# Designing a nanobody against a DUF3991 domain-containing protein

The target was a DUF3991 domain-containing protein from unclassified Nosocomiicoccus, possibly a single domain of it: MKEDLSKVREYLINDRKLNPDIVNTLMSKGFIRQDERNNAVYTWVNNGEIVGHNSEESYKKKDGGRYKHIASGANQKFGFSFKTSANKDIRNIYFFESEVDAISYTSLNGLTPNSKYVSMRGVNNPSIIYQQILEVGQNTGK

The starting nanobody, numbered sequentially rather than by an antibody scheme, was: QVQLVESGGGLVQAGGSLRLSCAASGSISSYNLMGWYRQAPGKQRELVAAIFRSGRTIYADSVKGRFTLSRDNAKNTVYLQMNSLKPEDTAVYYCNVVSRPVYWGQGTQVTVSS

A model of the two together, with the target as the first chain:
């Protein structure tokens, strides 16, 4: 990982038009990093420990595509997420298809207290749902 | 607080179809993940399908191509269209909303006879 975040910051703020304060906060807390190829790196944190990460190219290819990668050995029942409160105080959990979608939602709507924002990394990672259910407990609807 | 009301279960012959619905009320956002799970006797509860606000859907491999989940965001209601039903689909189907806590419906029985 690079100490320099400037390429990823430029990509997220200028290209993806995300809120600079939210992007910079996530970067300062280590949730968003930059690798040696200048990819955006989204870190997965469980109980204060990094358990994986996924990468997204910060430079748009000529054909409009972006390379995406999951780190070797990553625990794929987890994914990128961030919170506005301690776990015990979380009351809202919002789910998004991608990391940028989650950050875009918060950029447009602001950060809500007592909330967790979860990226599913697309539609092929149902284990992330099971892990969230396990972490938050269950309640019987009546 | 969130309340979930499931409907549409029942008895159907193999190859038949059923449509389940689940209406959520209370303090819920369209960004909360809604989905259907099922539990057969002696088995663990398993995901059937879950749906994002966008309408993009996650399916268990065992139901891909046969089941379709849709969402009415204005009504916080999800619909599970189950086609080409097999006896292996027999279970109690539970709707949920993933939040803290996780909210579950009371379940609706689906029975597929051979």
């Amino acid at each position: 990982m690079k100490e320099d975040l400037s390429k990823v910051r430029e990509y997220l703020i200028n290209d993806r038009k995300l809120n600079p304060d939210i992007v910079n906060t996530l970067m300062s807390k280590g949730f968003i990093r930059q690798d040696e190829r200048n990819n955006a790196v989204y870190t997965w944190v469980n109980n204060g420990e990094i358990v994986g990460h996924n990468s997204e190219e910060s430079y748009k290819k000529k054909d409009g595509g972006r390379y995406k990668h999951i780190a070797s050995g990553a625990n794929q029942k987890f994914g990128f997420s961030f919170k506005t409160s301690a776990n015990k105080d979380i009351r809202n959990i919002y789910f998004f298809e991608s990391e940028v979608d989650a950050i875009s939602y918060t950029s447009l709507n602001g950060l809500t207290p007592n909330s967790k924002y979860v990226s599913m990394r697309g539609v092929n990672n149902p284990s992330i749902i099971y892990q969230q259910i396990l972490e938050v407990g269950q309640n019987t609807g009546k | 607080q969130v309340q979930l009301v499931e409907s549409g279960g029942g008895l159907v012959q193999a190859g038949g179809s059923l449509r389940l619905s689940c209406a959520a009320s209370g303090s819920i956002s369209s960004y909360n993940l809604m989905g259907w799970y099922r539990q057969a006797p002696g088995k663990q509860r398993e995901l059937v399908a879950a749906i994002f606000r966008s309408g993009r859907t996650i399916y268990a491999d065992s139901v891909k191509g046969r089941f379709t989940l849709s969402r009415d965001n204005a009504k916080n209601t999800v619909y599970l269209q189950m086609n080409s039903l097999k006896p292996e689909d027999t279970a109690v189907y539970y709707c949920n909303v993933v939040s803290r806590p996780v909210y579950w419906g009371q379940g609706t029985q689906v029975t597929v006879s051979s």

Nothing was measured in the laboratory, so all structures and effects on binding are computed predictions.

## 1. P101A

The CDR3 mutation P101A was predicted to be strongly deleterious. The binder's proline had rested against target N139, and with alanine the complex could not be modelled reliably. Proline restricts the backbone, so it may have held the loop in shape.

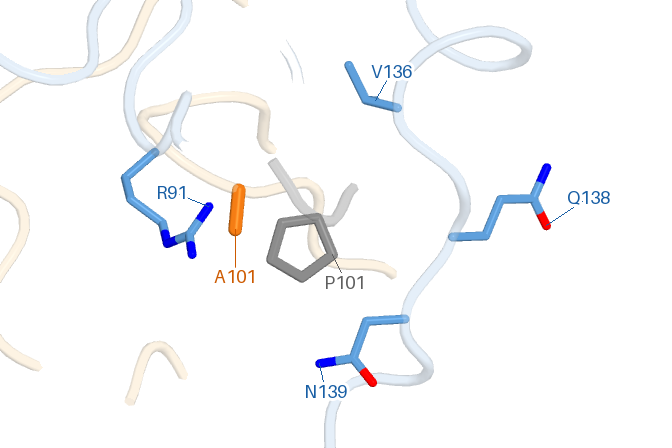
P101A laid onto the earlier pose near target R91, V136, Q138 and N139, with the old side chain gray, the new one orange and target residues blue. The close-ups each come from a single predicted structure, whose polar contacts are dashed; only those that persist from model to model count as bonds in the text.

## 2. R100G

With R100G in CDR3, predicted binding was greatly improved. The arginine had hydrogen-bonded to the backbone of target N87 and touched I90, R91 and V136, but its positive charge lay close to that of R91. Glycine instead formed a backbone-to-backbone hydrogen bond with target I93. Removing charge and bulk probably let the loop settle against this strand.

The binder moved, bringing its R45 and W104 onto target Y130 and its V98 onto I93, while CDR1 gave up packing on Y94 and a backbone bond with F95. This variant became the baseline.

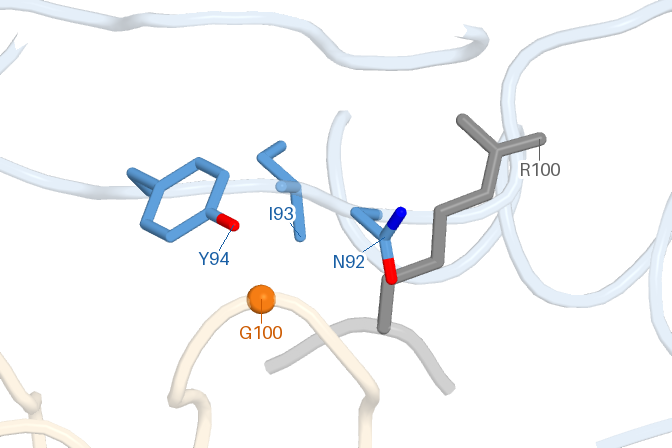
R100G near target N92, I93 and Y94, with the old binder laid onto the new pose.

## 3. L33V, S54K and G100Y

Combining L33V (CDR1), S54K (CDR2) and G100Y (CDR3) gave what was expected to be a much weaker binder. In an altered pose, the shorter residue 33 traded target F95 and I129 for I133. Neither K54 nor Y100 held a lasting contact, so the hydrogen bonds to target E97 and I93 disappeared. No single mutation could be blamed.

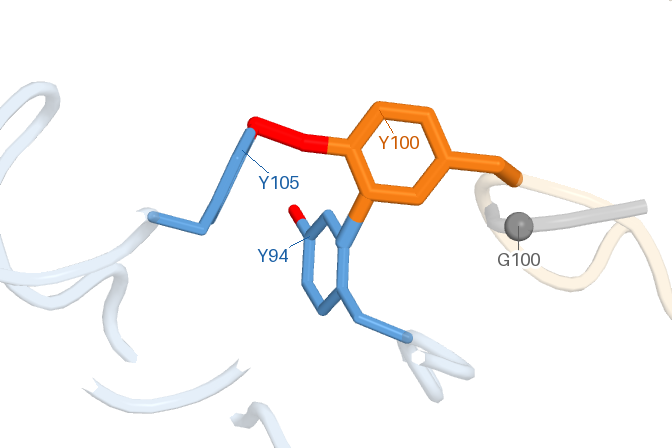
G100Y near target Y94 and Y105, with the old binder laid onto the new pose.

## 4. V98F

V98F in CDR3 was computed to be unfavorable. Phenylalanine kept valine's contacts with target I93, F95 and I133 and also reached I129. However, binder R56 stopped packing on target E97, and binder W104 left Y130. The ring suited this hydrophobic patch chemically, but its bulk may have disturbed the fit elsewhere.

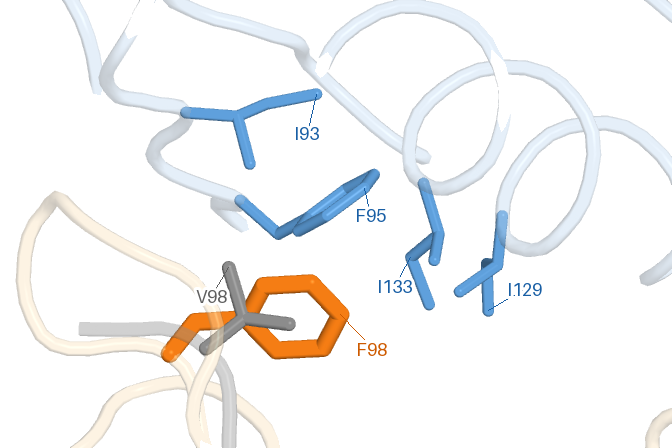
V98F among target I93, F95, I129 and I133.

## 5. Y31F, G100S and V102F

Predicted binding was sharply reduced by Y31F in CDR1 together with G100S and V102F in CDR3. In the baseline, Y31 lay against target F96 and Y105, G100 bonded to I93, and V102 touched I133 and made a backbone hydrogen bond to K142. The variant had no dependable pose, leaving the cause open, though crowding in CDR3 was one possibility.

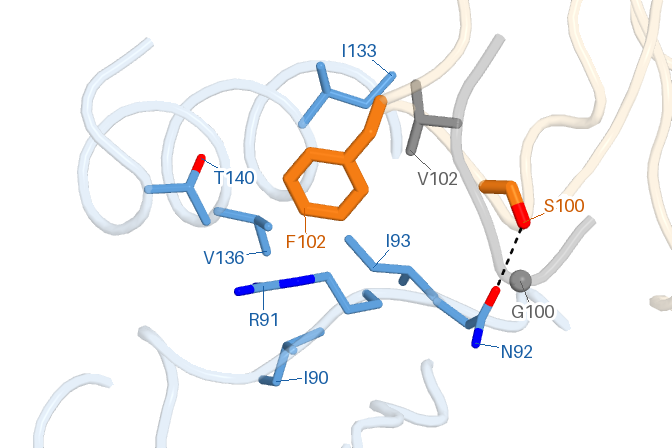
V102F and G100S near target R91, I93, I133 and V136.

## 6. S29Y, S54H and N96M

S29Y (CDR1), S54H (CDR2) and N96M (CDR3) were jointly predicted to be highly deleterious. Y29 found no stable partner, H54 leaned on target E97 without serine's hydrogen bond, and M96 made fuller contact with target I133. The binder also shifted, pulling its Y31 and F52 off target F96. That loss of aromatic packing may have outweighed the local gain.

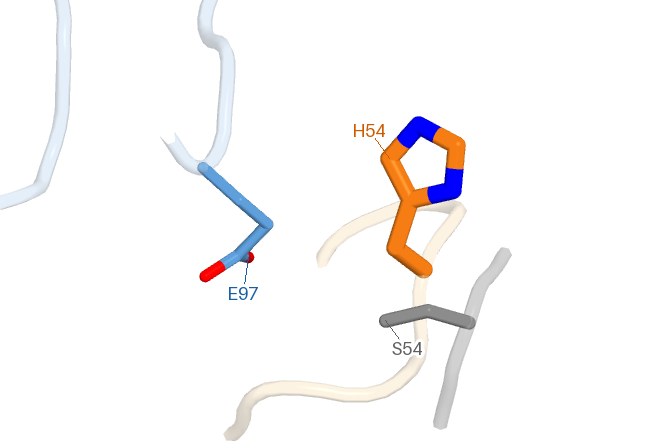
S54H beside target E97.

## 7. S29R

S29R in CDR1 was predicted to be neutral. Serine had only grazed target Y105, whereas arginine lay against Y94. The new contact brought no evident benefit, suggesting a peripheral position, and the baseline kept serine for the next step.

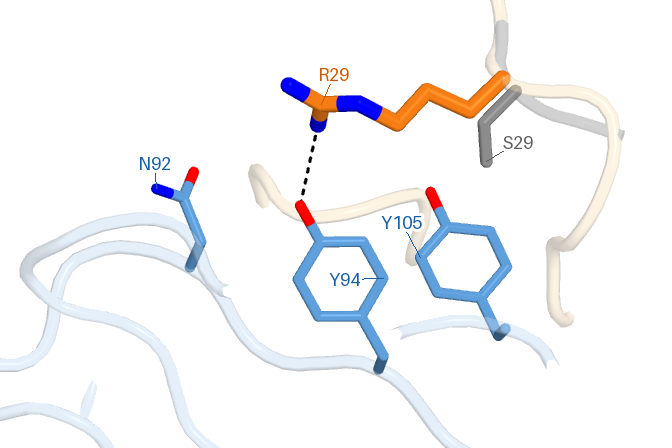
S29R near target N92, Y94 and Y105.

## 8. S29T, Y31E and R56T

The CDR1 mutations S29T and Y31E, with R56T in CDR2, produced what was expected to be a stronger binder. T29 brushed target Y94 and Y105, and E31 preserved the packing on F96 and Y105 without an aromatic ring. Like the arginine before it, T56 rested on target E97, but it added a hydrogen bond.

A short hydroxyl side chain suits a nearby carboxylate and is less costly to immobilize than arginine. That could explain the gain, but no mutation was tried alone. All three entered the baseline.

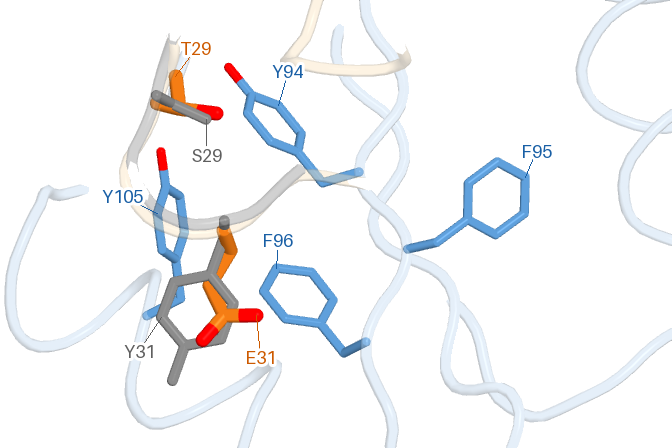
Y31E and S29T near target Y94, F95, F96 and Y105.

## 9. F52L, T56H and V102I

F52L and T56H in CDR2, plus V102I in CDR3, were computed to be very unfavorable. Residue 52 left target F95, F96 and E97 for N124, and residue 56 abandoned E97 for P126. I102 moved from target I133 to R91, I93 and V136, while binder E31 lost F96 and Y105. The new contacts apparently could not make up for the displaced CDR1 and CDR2.

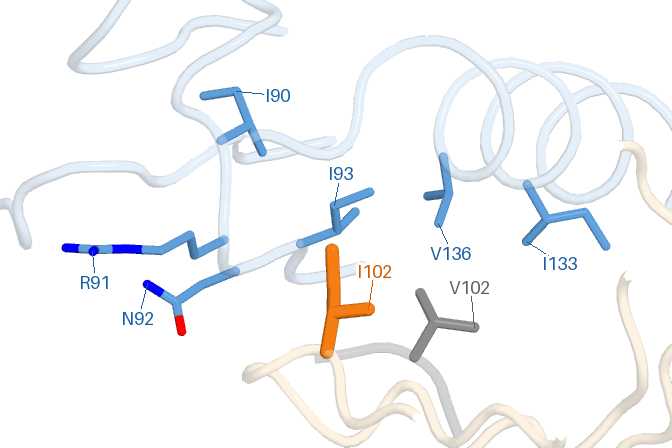
V102I near target R91, I93, I133 and V136.

## 10. I58D, Y59V and V98Y

With I58D and Y59V in CDR2 and V98Y in CDR3, predicted binding was heavily reduced. D58 exchanged hydrophobic packing on target P126 and I129 for contact and a hydrogen bond with Y130, and V59 lost tyrosine's faint touch on P126. Y98 kept valine's partners and bonded to the backbone of target I93.

The pose changed, however, and binder E31 and L33 lost their aromatic partners. The added hydrogen bonds seemed a poor substitute for that packing.

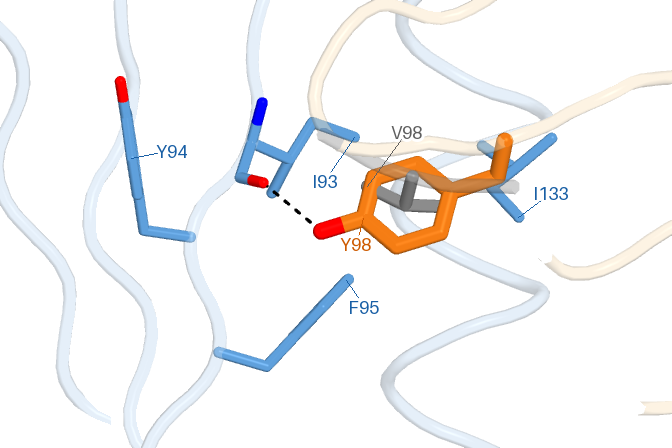
V98Y near target I93, Y94, F95 and I133.

## 11. F52N

On its own, F52N in CDR2 was predicted to be severely deleterious. The binder's ring had covered target F95, F96 and E97, and with asparagine no credible pose emerged. A small polar amide presumably could not replace that broad nonpolar surface.

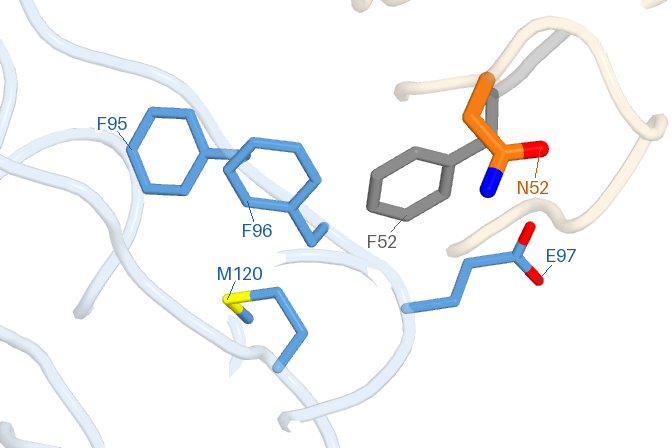
F52N laid onto the earlier pose near target F95, F96, E97 and M120.

## 12. E31S, I58L and G100T

The variant carrying E31S (CDR1), I58L (CDR2) and G100T (CDR3) was expected to be a far weaker binder. These positions had engaged target F96 and Y105, P126 and I129, and I93, respectively, but the new complex was too uncertain to interpret. As in steps 3 and 5, replacing G100 accompanied a large predicted loss, always alongside other mutations.

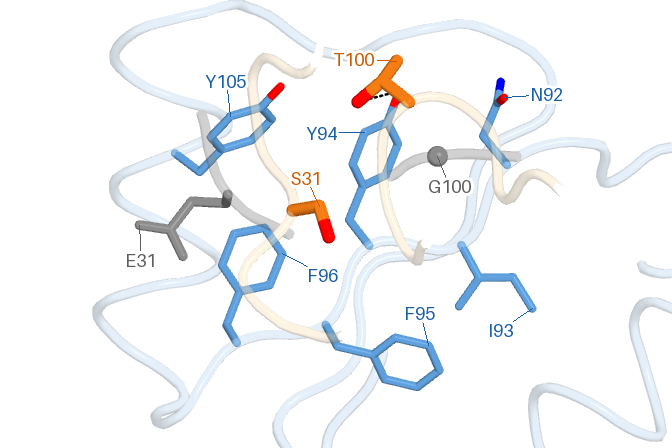
G100T and E31S near target I93, Y94, F96 and Y105.

## 13. F52Y

F52Y in CDR2 was computed to be strongly unfavorable. In a rearranged pose, tyrosine still touched target E97 but left F95 and F96 for V123, hydrogen-bonding to its backbone. An aromatic ring was thus not enough, perhaps because the added hydroxyl did not fit the nonpolar site.

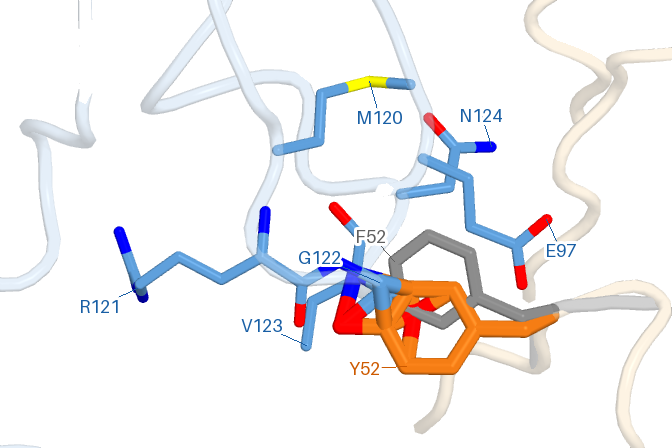
F52Y near target E97, M120, V123 and N124, with the old binder laid onto the new pose.

## 14. F52R, Y59T and V98I

Predicted binding was greatly reduced by F52R and Y59T in CDR2 with V98I in CDR3. Binder F52 and V98 had both pressed on target F95, while Y59 merely skimmed P126. No trustworthy pose remained. Steps 11 and 13 made the loss of F52 the leading suspect, without clearing the other mutations.

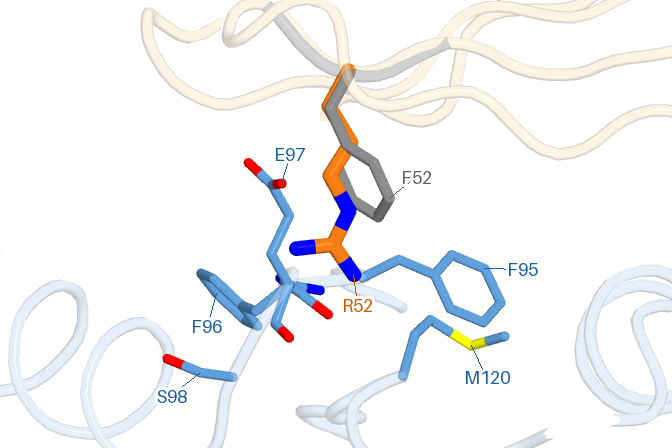
F52R laid onto the earlier pose near target F95, F96, E97 and M120.

## 15. S54L

S54L in CDR2 left predicted binding essentially unchanged. Leucine made only glancing contact with target E97, where serine had formed a hydrogen bond. That bond appeared dispensable, possibly because binder T56 also engaged E97. The mutation was not kept.

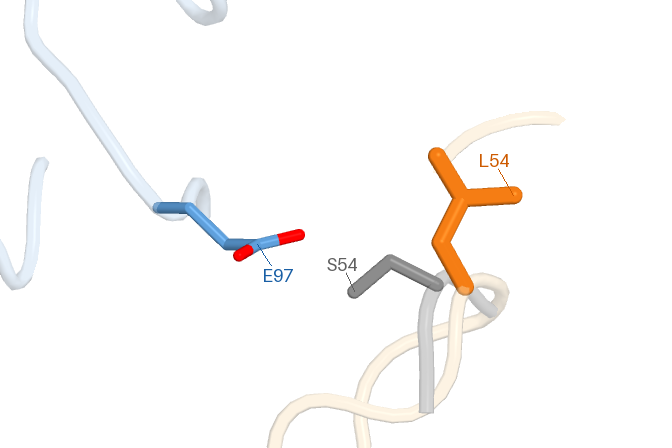
S54L beside target E97.

## The resulting design

The best design came from step 8 and carried S29T, Y31E, R56T and R100G. Its interface was modelled with confidence, and its predicted binding was much improved over the start.

Its sequence was: QVQLVESGGGLVQAGGSLRLSCAASGSITSENLMGWYRQAPGKQRELVAAIFRSGTTIYADSVKGRFTLSRDNAKNTVYLQMNSLKPEDTAVYYCNVVSGPVYWGQGTQVTVSS

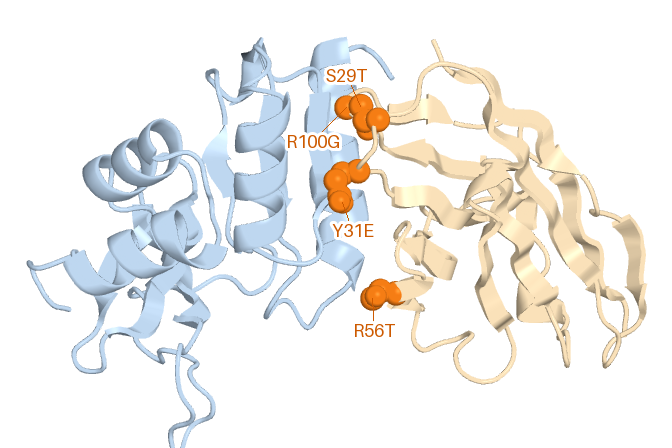
The final complex, with the target pale blue, the binder pale orange and the side chains that differ from the start as orange spheres.

## What this target wants from a binder

The predictions favor close, largely hydrophobic packing on the target's I93–F96 strand and P126–I133 helix. The clearest requirement is phenylalanine at binder position 52, against target F95 and F96; both asparagine and tyrosine fared badly. At 98, compact valine is preferred to phenylalanine. In the model, binder L33, I58 and V102 extend this packing, while framework Y37, R45 and W104 meet target Y130.

In CDR3, the predictions favor keeping P101 and placing glycine at 100, where the backbone pairs with target I93, rather than arginine beside target R91. Around the edge, they support T56 bonding to target E97 and E31 lying on F96 and Y105, though these were introduced only together with T29. Positions 29 and 54 each tolerated a quite different side chain. The changes to avoid are those that add bulk or hydrogen bonds at the cost of the central packing.